The target is a UPF0033 domain-containing protein from Alphaproteobacteria, possibly one domain of a longer chain.

Target sequence: MTARHRHFLDATGLVCPLPVLRARKVLQHMPEGAMLCITVTDDKAPRDFEDFCRDGGHKLESVTPVMDGIEIVILCGPKPPEEKEIAR

Starting nanobody: QVQLVESGGGSVQAGGSLRLSCAASGSISKVIMDGWYRQAPGKQRELVAAILWNGNTNYADFVKGRFTISRDNAKNTVYLQMNSLKPEDTAVYYCKALVRLASRGGRAATYWGQGTQVTVSS

Computed backbone of the complex, before any changes:
């Protein structure tokens, strides 16, 4: 079975809202089910990503300490709710 | 501006226990992450355990439940309880902290301790 393909984003040194904005751009080009591994150093980023994932239909898989900061792993979900509001 | 002070290292027989402490002092707004790393002679420094401000942890596979990381937020101190020690755990153990500095708009910065020797004899 297909292993989840991991994409990586280095957002160390960035402060809110930049880590989420960068991640949103990357996720737009990712297939559903792929994983994005983001490294951050801003302690507000995990909460920002919780809100982002909830609003955008992504799944926050983990928030763990790593060598160079905090690793946030997101499972790419379906299109954001805003796209669902667009009339056909 | 921030200083990390390690303590608790020493010599112990295999099967024994040690508790490492690392106290952070200085102009600190928040300790974001603490970690313990180790380096044996001729080897690269490797993660042992790390903990975030929210309690989330990460342990190296070789720990296999023998070590527990914890922290006292009031004292800005991180601990590593090491049980069932083996000779291969012999190394210099380093504390690392990712810290938000107390200055306005403070940025995060990484600090390392000086290291404390842990020696486990057969």
């Amino acid at each position: 079975m297909t292993a989840r393909h991991r994409h990586f984003l280095d957002a160390t040194g960035l402060v809110c809202p930049l880590p989420v904005l960068r991640a949103r751009k990357v996720l737009q080009h990712m297939p559903e089910g792929a994983m994005l591994c983001i490294t951050v150093t801003d302690d507000k980023a995990p909460r920002d990503f919780e809100d982002f994932c909830r609003d955008g239909g992504h799944k926050l898989e983990s928030v763990t300490p790593v060598m160079d900061g905090i690793e946030i792993v997101i499972l790419c979900g379906p299109k954001p709710p805003e796209e669902k509001e667009i009339a056909r | 501006q921030v200083q990390l002070v390690e303590s608790g290292g020493g010599s112990v027989q295999a099967g024994g226990s040690l508790r490492l402490s690392c106290a952070a002092s200085g102009s600190i707004s928040k300790v974001i992450m603490d970690g313990w790393y180790r380096q044996a002679p001729g080897k690269q420094r490797e993660l042992v355990a790390a903990i975030l401000w929210n309690g989330n942890t990460n342990y190296a596979d070789f720990v296999k439940g023998r070590f527990t990381i914890s922290r006292d937020n009031a004292k800005n101190t991180v601990y590593l309880q090491m049980n069932s020690l083996k000779p291969e755990d012999t190394a210099v153990y380093y504390c690392k902290a990712l810290v938000r500095l107390a200055s306005r708009g403070g940025r995060a910065a990484t600090y390392w301790g000086q290291g404390t020797q842990v020696t486990v004899s057969s």

The site has two parts. One runs from the target's loop residues T41, D42 and D43 into a helix bearing K44 and P46. The other runs from strand residues V63, T64 and P65 through a loop, V66 to G69, to I70 in another strand.

Every structure and binding outcome here is computed, and none is measured. Numbering is sequential along each chain, with no antibody scheme. Each step mutates the nanobody and compares the result with the running best, initially the starting design.

Assuming the W53Y variant were built, would it beat the running best at binding the target?

Prediction: Probably not; it would fall short. The CDR2 tryptophan rests against the target's P46, and with tyrosine the complex cannot be modelled reliably. The smaller ring may cover that surface less well here. W53 stays.

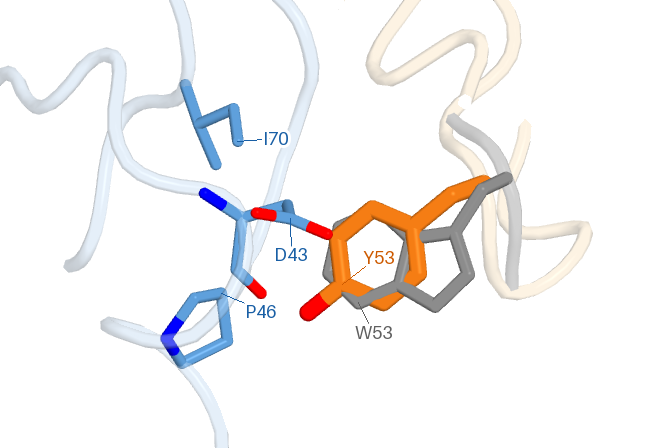
W53Y overlaid on the earlier pose near target D43, P46 and I70, with the old side chain gray, the new one orange and target residues blue. These views use one predicted model apiece and draw its polar contacts as dashes; the discussion ignores those that don't recur across predictions.

How would you characterise the binding outcome of R100M?

Prediction: Impaired binding. In CDR3, R100 forms salt bridges with the target's D42 and D43, although it also lies near the positive K44. Methionine yields no dependable binding arrangement, suggesting that pairing with the acids outweighs any repulsion from the lysine. R100 is kept.

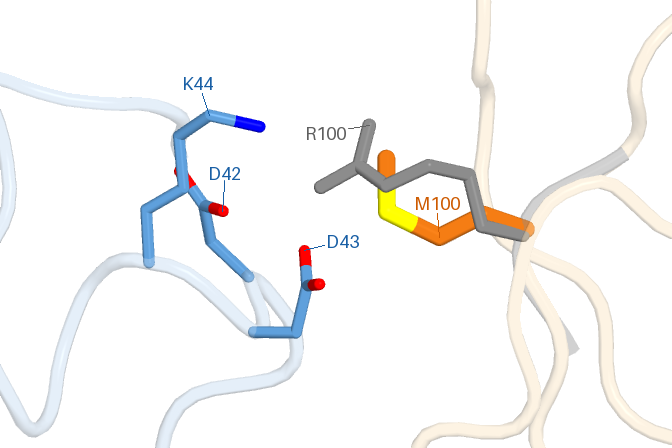
R100M overlaid on the earlier pose, with target D42, D43 and K44.

What does T110S do to complex formation with the target?

Prediction: Complex formation is strongly favoured. Neither threonine nor serine at this CDR3 position touches the target consistently, but the binder's W53 gains contact with target D43 and I70. Removing a methyl group may let the loops settle differently, though the contacts do not reveal how. T110S enters the running best.

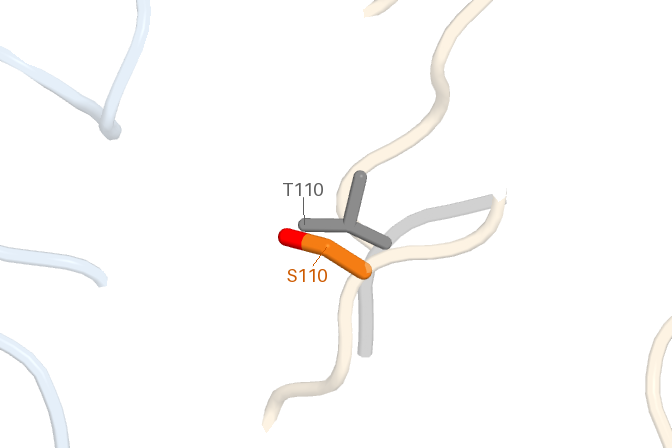
T110S, with no target residue close enough to draw.

With S110 in place, does W53Y improve, impair or maintain binding?

Prediction: It likely impairs it severely. Tryptophan now lies against the target's D43, P46 and I70, whereas tyrosine only grazes D43 and P46. The binder's K30 also loses its packing against D43, and its I32 parts from I70. In this setting the larger ring seems to hold neighbouring contacts together, and it stays.

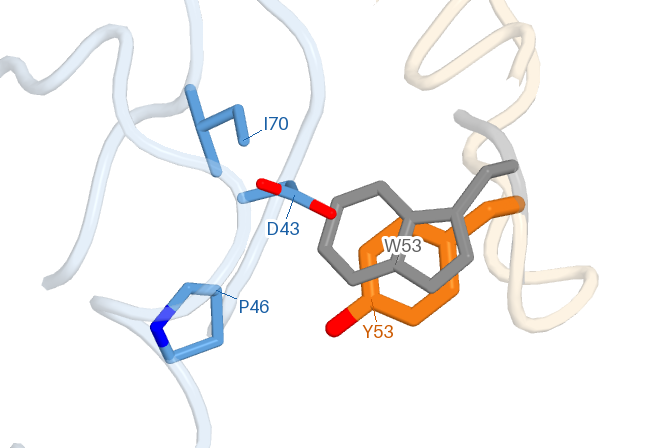
W53Y beside target D43, P46 and I70.

Is the M33Q variant a poorer binder of the target than the running best?

Prediction: No, it is a better binder. Methionine in CDR1 lies against the target's P65 and G69. Glutamine keeps the P65 contact and hydrogen-bonds to the G69 backbone. An amide of similar length plausibly suits this loop's available backbone groups, enough to offset lost contacts between binder I32 and target I70, and binder L52 and target T64. M33Q is carried forward.

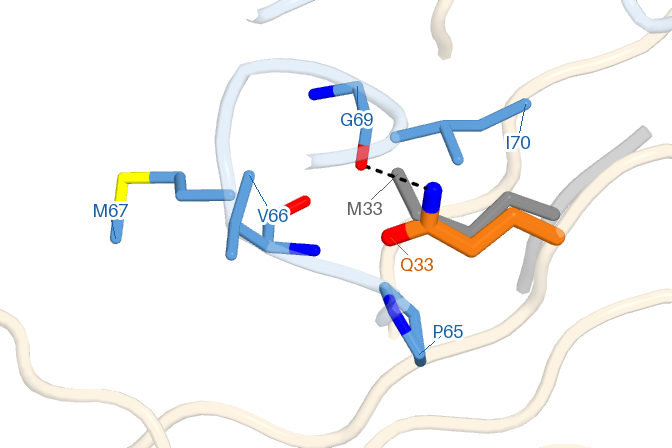
M33Q with target P65, V66, M67, G69 and I70.

With both S110 and Q33 present, would W53Y help or hurt the interaction?

Prediction: It would help. Tryptophan here touches the target's D43 and P46. Tyrosine gives up P46 but stays against D43 and hydrogen-bonds to its backbone, while the binder's Q33 gains packing against target G69. Only M33Q separates this attempt from the previous one, so glutamine may shift the fit enough for tyrosine to make its bond. W53Y joins the running best.

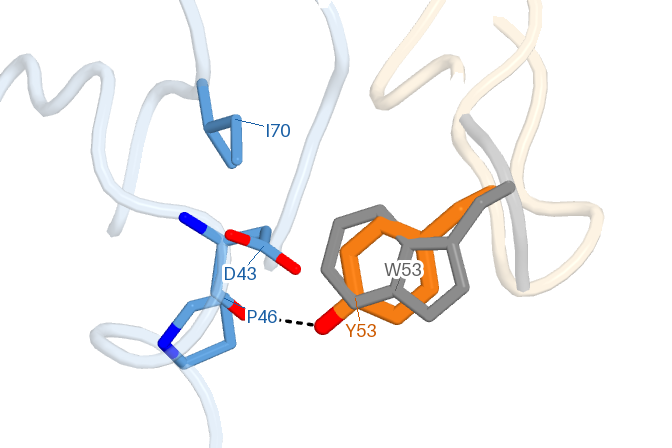
W53Y shown with target D43, P46 and I70.

If the A108P variant were built, would it beat the running best?

Prediction: Probably not; they would be about even. Alanine and proline at this CDR3 position both touch the target's T41. Either small nonpolar side chain appears adequate, and proline's rigidity brings no evident benefit. A108 remains.

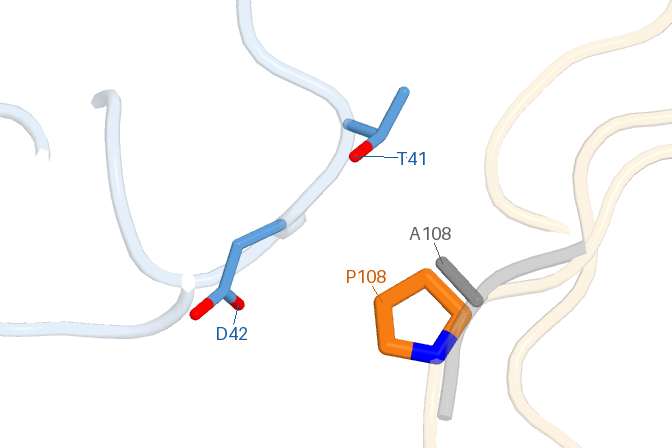
A108P near target T41 and D42.

How would you characterise binding after V31I?

Prediction: Essentially unchanged binding. This CDR1 position has no lasting contact with the target as valine or isoleucine, so the extra carbon presumably has nothing to engage. The running best keeps V31.

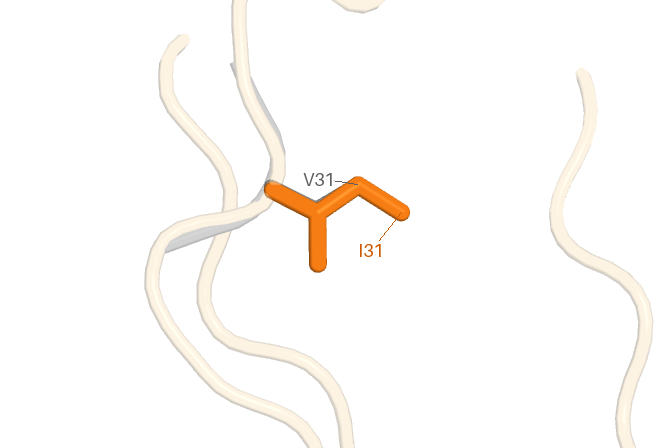
V31I, with no target residue within drawing range.

How does K30Y affect complex formation?

Prediction: Complex formation is disfavoured. The CDR1 lysine lies against the target's D43 and forms a salt bridge with it. Tyrosine keeps the contact but substitutes a hydrogen bond, and binder A108 loses touch with target T41. A neutral hydroxyl seems a poorer partner for this acid than a positive charge. K30 is retained.

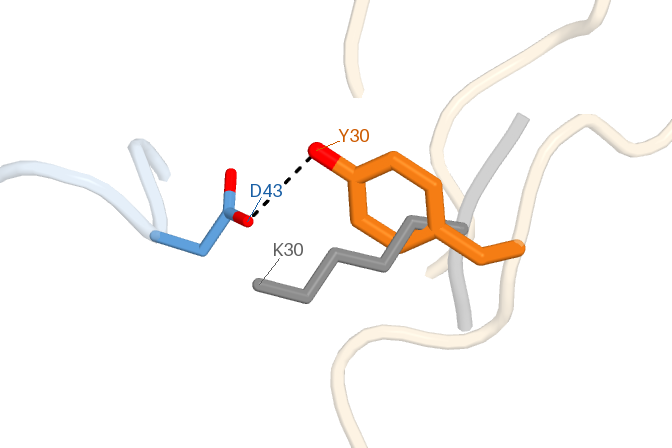
K30Y beside target D43.

Is Q33L likely to improve, impair or maintain binding?

Prediction: It likely impairs it greatly. In the running best, glutamine hydrogen-bonds to the target backbone at V66 and G69. Leucine still touches P65 and G69, but its side chain cannot make those bonds. The binder's framework Y37 also loses its backbone bond to target M67, and A108 leaves target T41. Nonpolar contact alone appears insufficient, so Q33 stays.

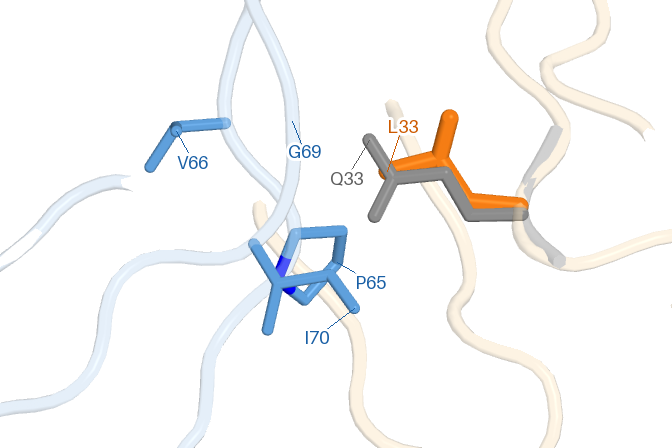
Q33L with target P65, V66, G69 and I70.

Does N56S make a poorer binder than the running best?

Prediction: Yes, a much poorer one. The CDR2 asparagine hydrogen-bonds to the backbone of the target's V63, while serine merely brushes P65. Serine is polar too, but is probably too short to reach the same spot on the strand. N56 is kept.

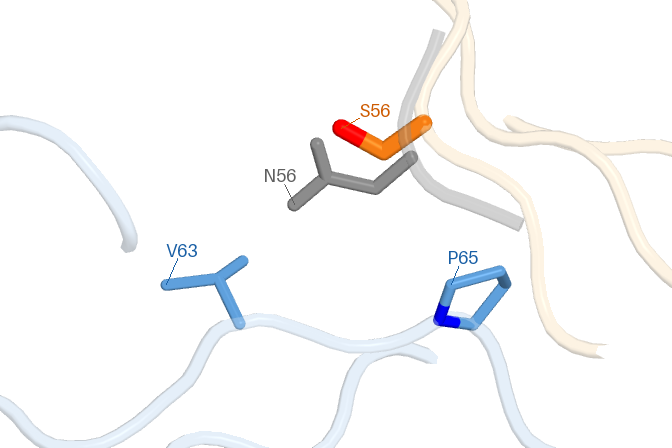
N56S near target V63 and P65.

Would L52I help or hurt the interaction with the target?

Prediction: It would hurt badly. Leucine in CDR2 sits against the target's P65 and I70, and isoleucine keeps both and adds V63. However, the binder loses the Y37 bond to target M67, the N58 contact with T64 and the A108 contact with T41. Branching closer to the backbone may nudge the whole nanobody out of position. L52 remains.

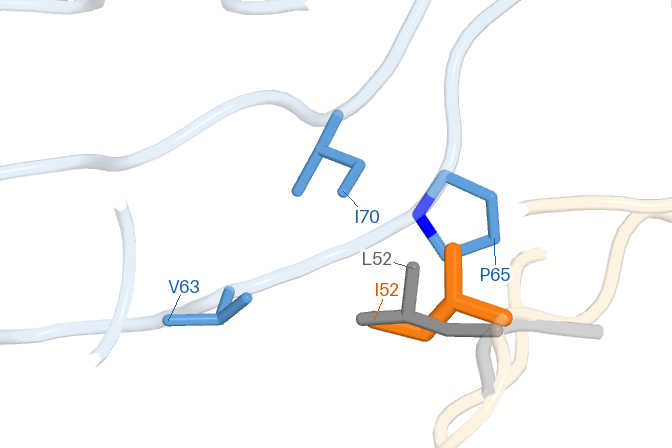
L52I with target V63, P65 and I70.

Assuming the L52F variant were built, would it outdo the running best?

Prediction: Probably not; it would fall far short. Leucine's fit against the target's P65 and I70 gives way to a complex with no trustworthy geometry. A rigid aromatic ring may be the wrong shape for this space, despite being hydrophobic. Leucine is retained.

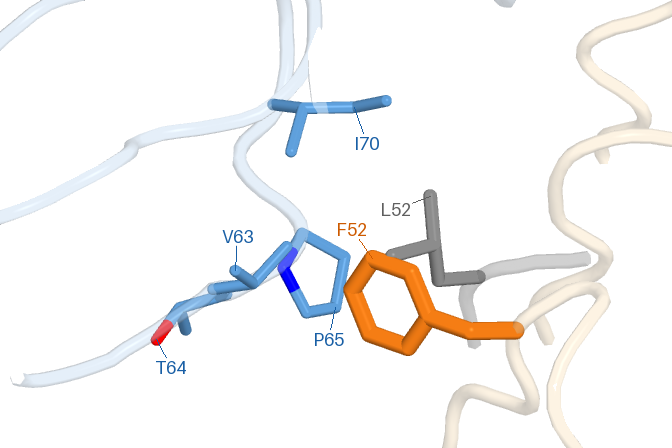
L52F among target V63, T64, P65 and I70.

What is the binding outcome of L52P?

Prediction: Heavily impaired binding. The placement of the nanobody is too uncertain to read contacts from. Proline lacks leucine's reach toward the target's P65 and I70 and constrains the backbone. Taken together, the replacements suggest that leucine's particular shape matters, and it stays.

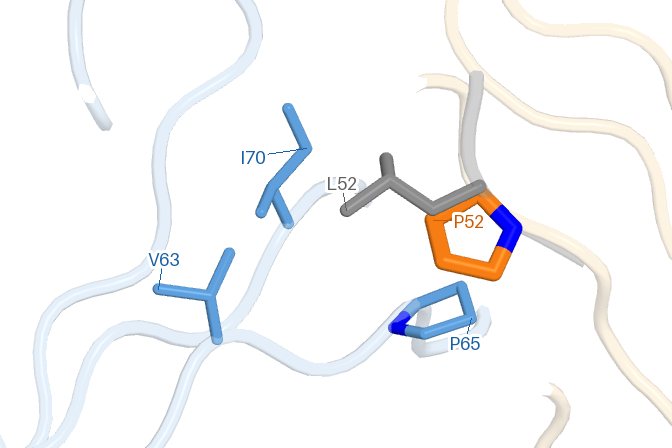
L52P overlaid on the earlier pose, with target V63, P65 and I70.

What effect does T57S have on complex formation?

Prediction: Complex formation is strongly disfavoured. This CDR2 threonine only skims the target's T64 and P65, and serine skims P65 alone. Binder L52 gains contact with target V63 and T64, but Q33 loses its packing against G69, Y37 its bond to M67, and N58 its contact with T64. Threonine may support the shape of CDR2, since its own slight contacts hardly explain the drop. T57 is kept.

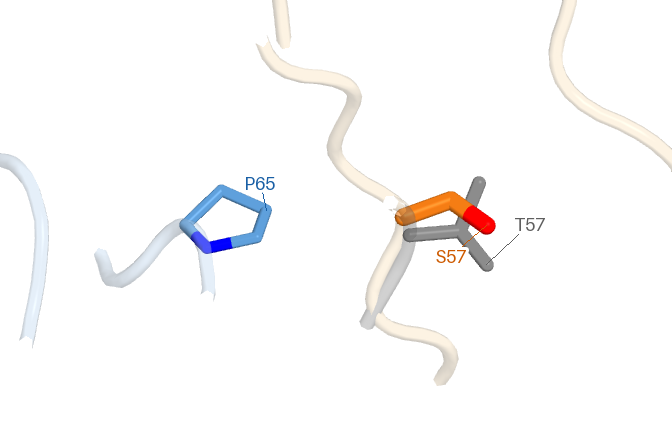
T57S beside target P65.

Does Q33R improve, impair or maintain binding?

Prediction: It likely impairs it sharply. Like glutamine, arginine touches the target's P65 and G69 and bonds to the V66 backbone. It exchanges the G69 backbone bond for one to M67, and binder N58 loses contact with target T64. Methionine and leucine also lack the G69 bond, suggesting that glutamine's exact reach and bonding pattern count. Q33 stays.

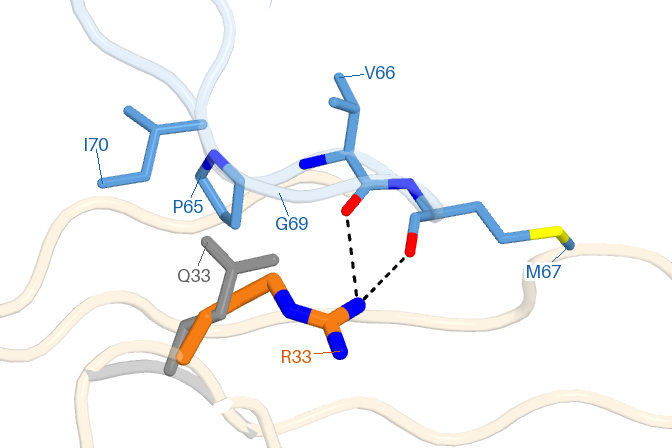
Q33R with target P65, V66, M67, G69 and I70.

The best design overall is M33Q+W53Y+T110S. It has a confidently modelled interface and is predicted to bind far better than the starting nanobody.

Final sequence: QVQLVESGGGSVQAGGSLRLSCAASGSISKVIQDGWYRQAPGKQRELVAAILYNGNTNYADFVKGRFTISRDNAKNTVYLQMNSLKPEDTAVYYCKALVRLASRGGRAASYWGQGTQVTVSS

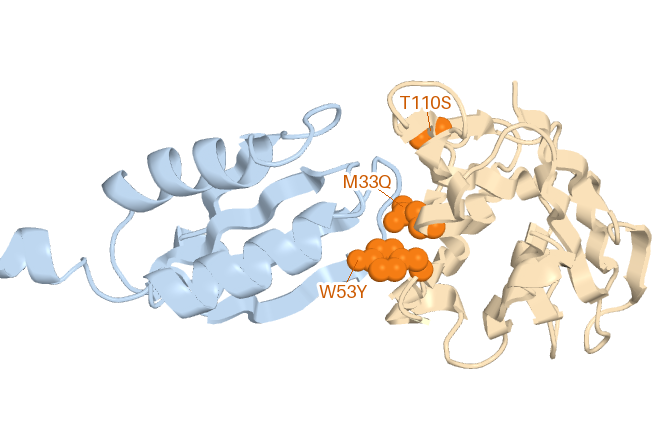
The whole final complex, with the target pale blue, the binder pale orange and side chains that differ from the start as orange spheres.

What does this target want from a binder?

At the target's acidic D42 and D43, the predictions favour positive side chains, supplied by K30 and R100. Along its V63 to G69 stretch, they favour polar groups placed to reach the backbone, especially Q33 and N56. The binder's Y37, N58 and K96 bond there too, although they were never varied. Against the target's P65 and I70, leucine is preferred at binder position 52.

Tyrosine at binder position 53 is favoured only once Q33 is present, which shows that a rejected mutation can be worth revisiting. S110 and T57 are preferred despite little or no direct contact, while positions 31 and 108 tolerate the modest changes tried. The predictions argue against removing the positive charges, shortening N56, reshaping L52, or replacing Q33 with a nonpolar or longer, charged side chain.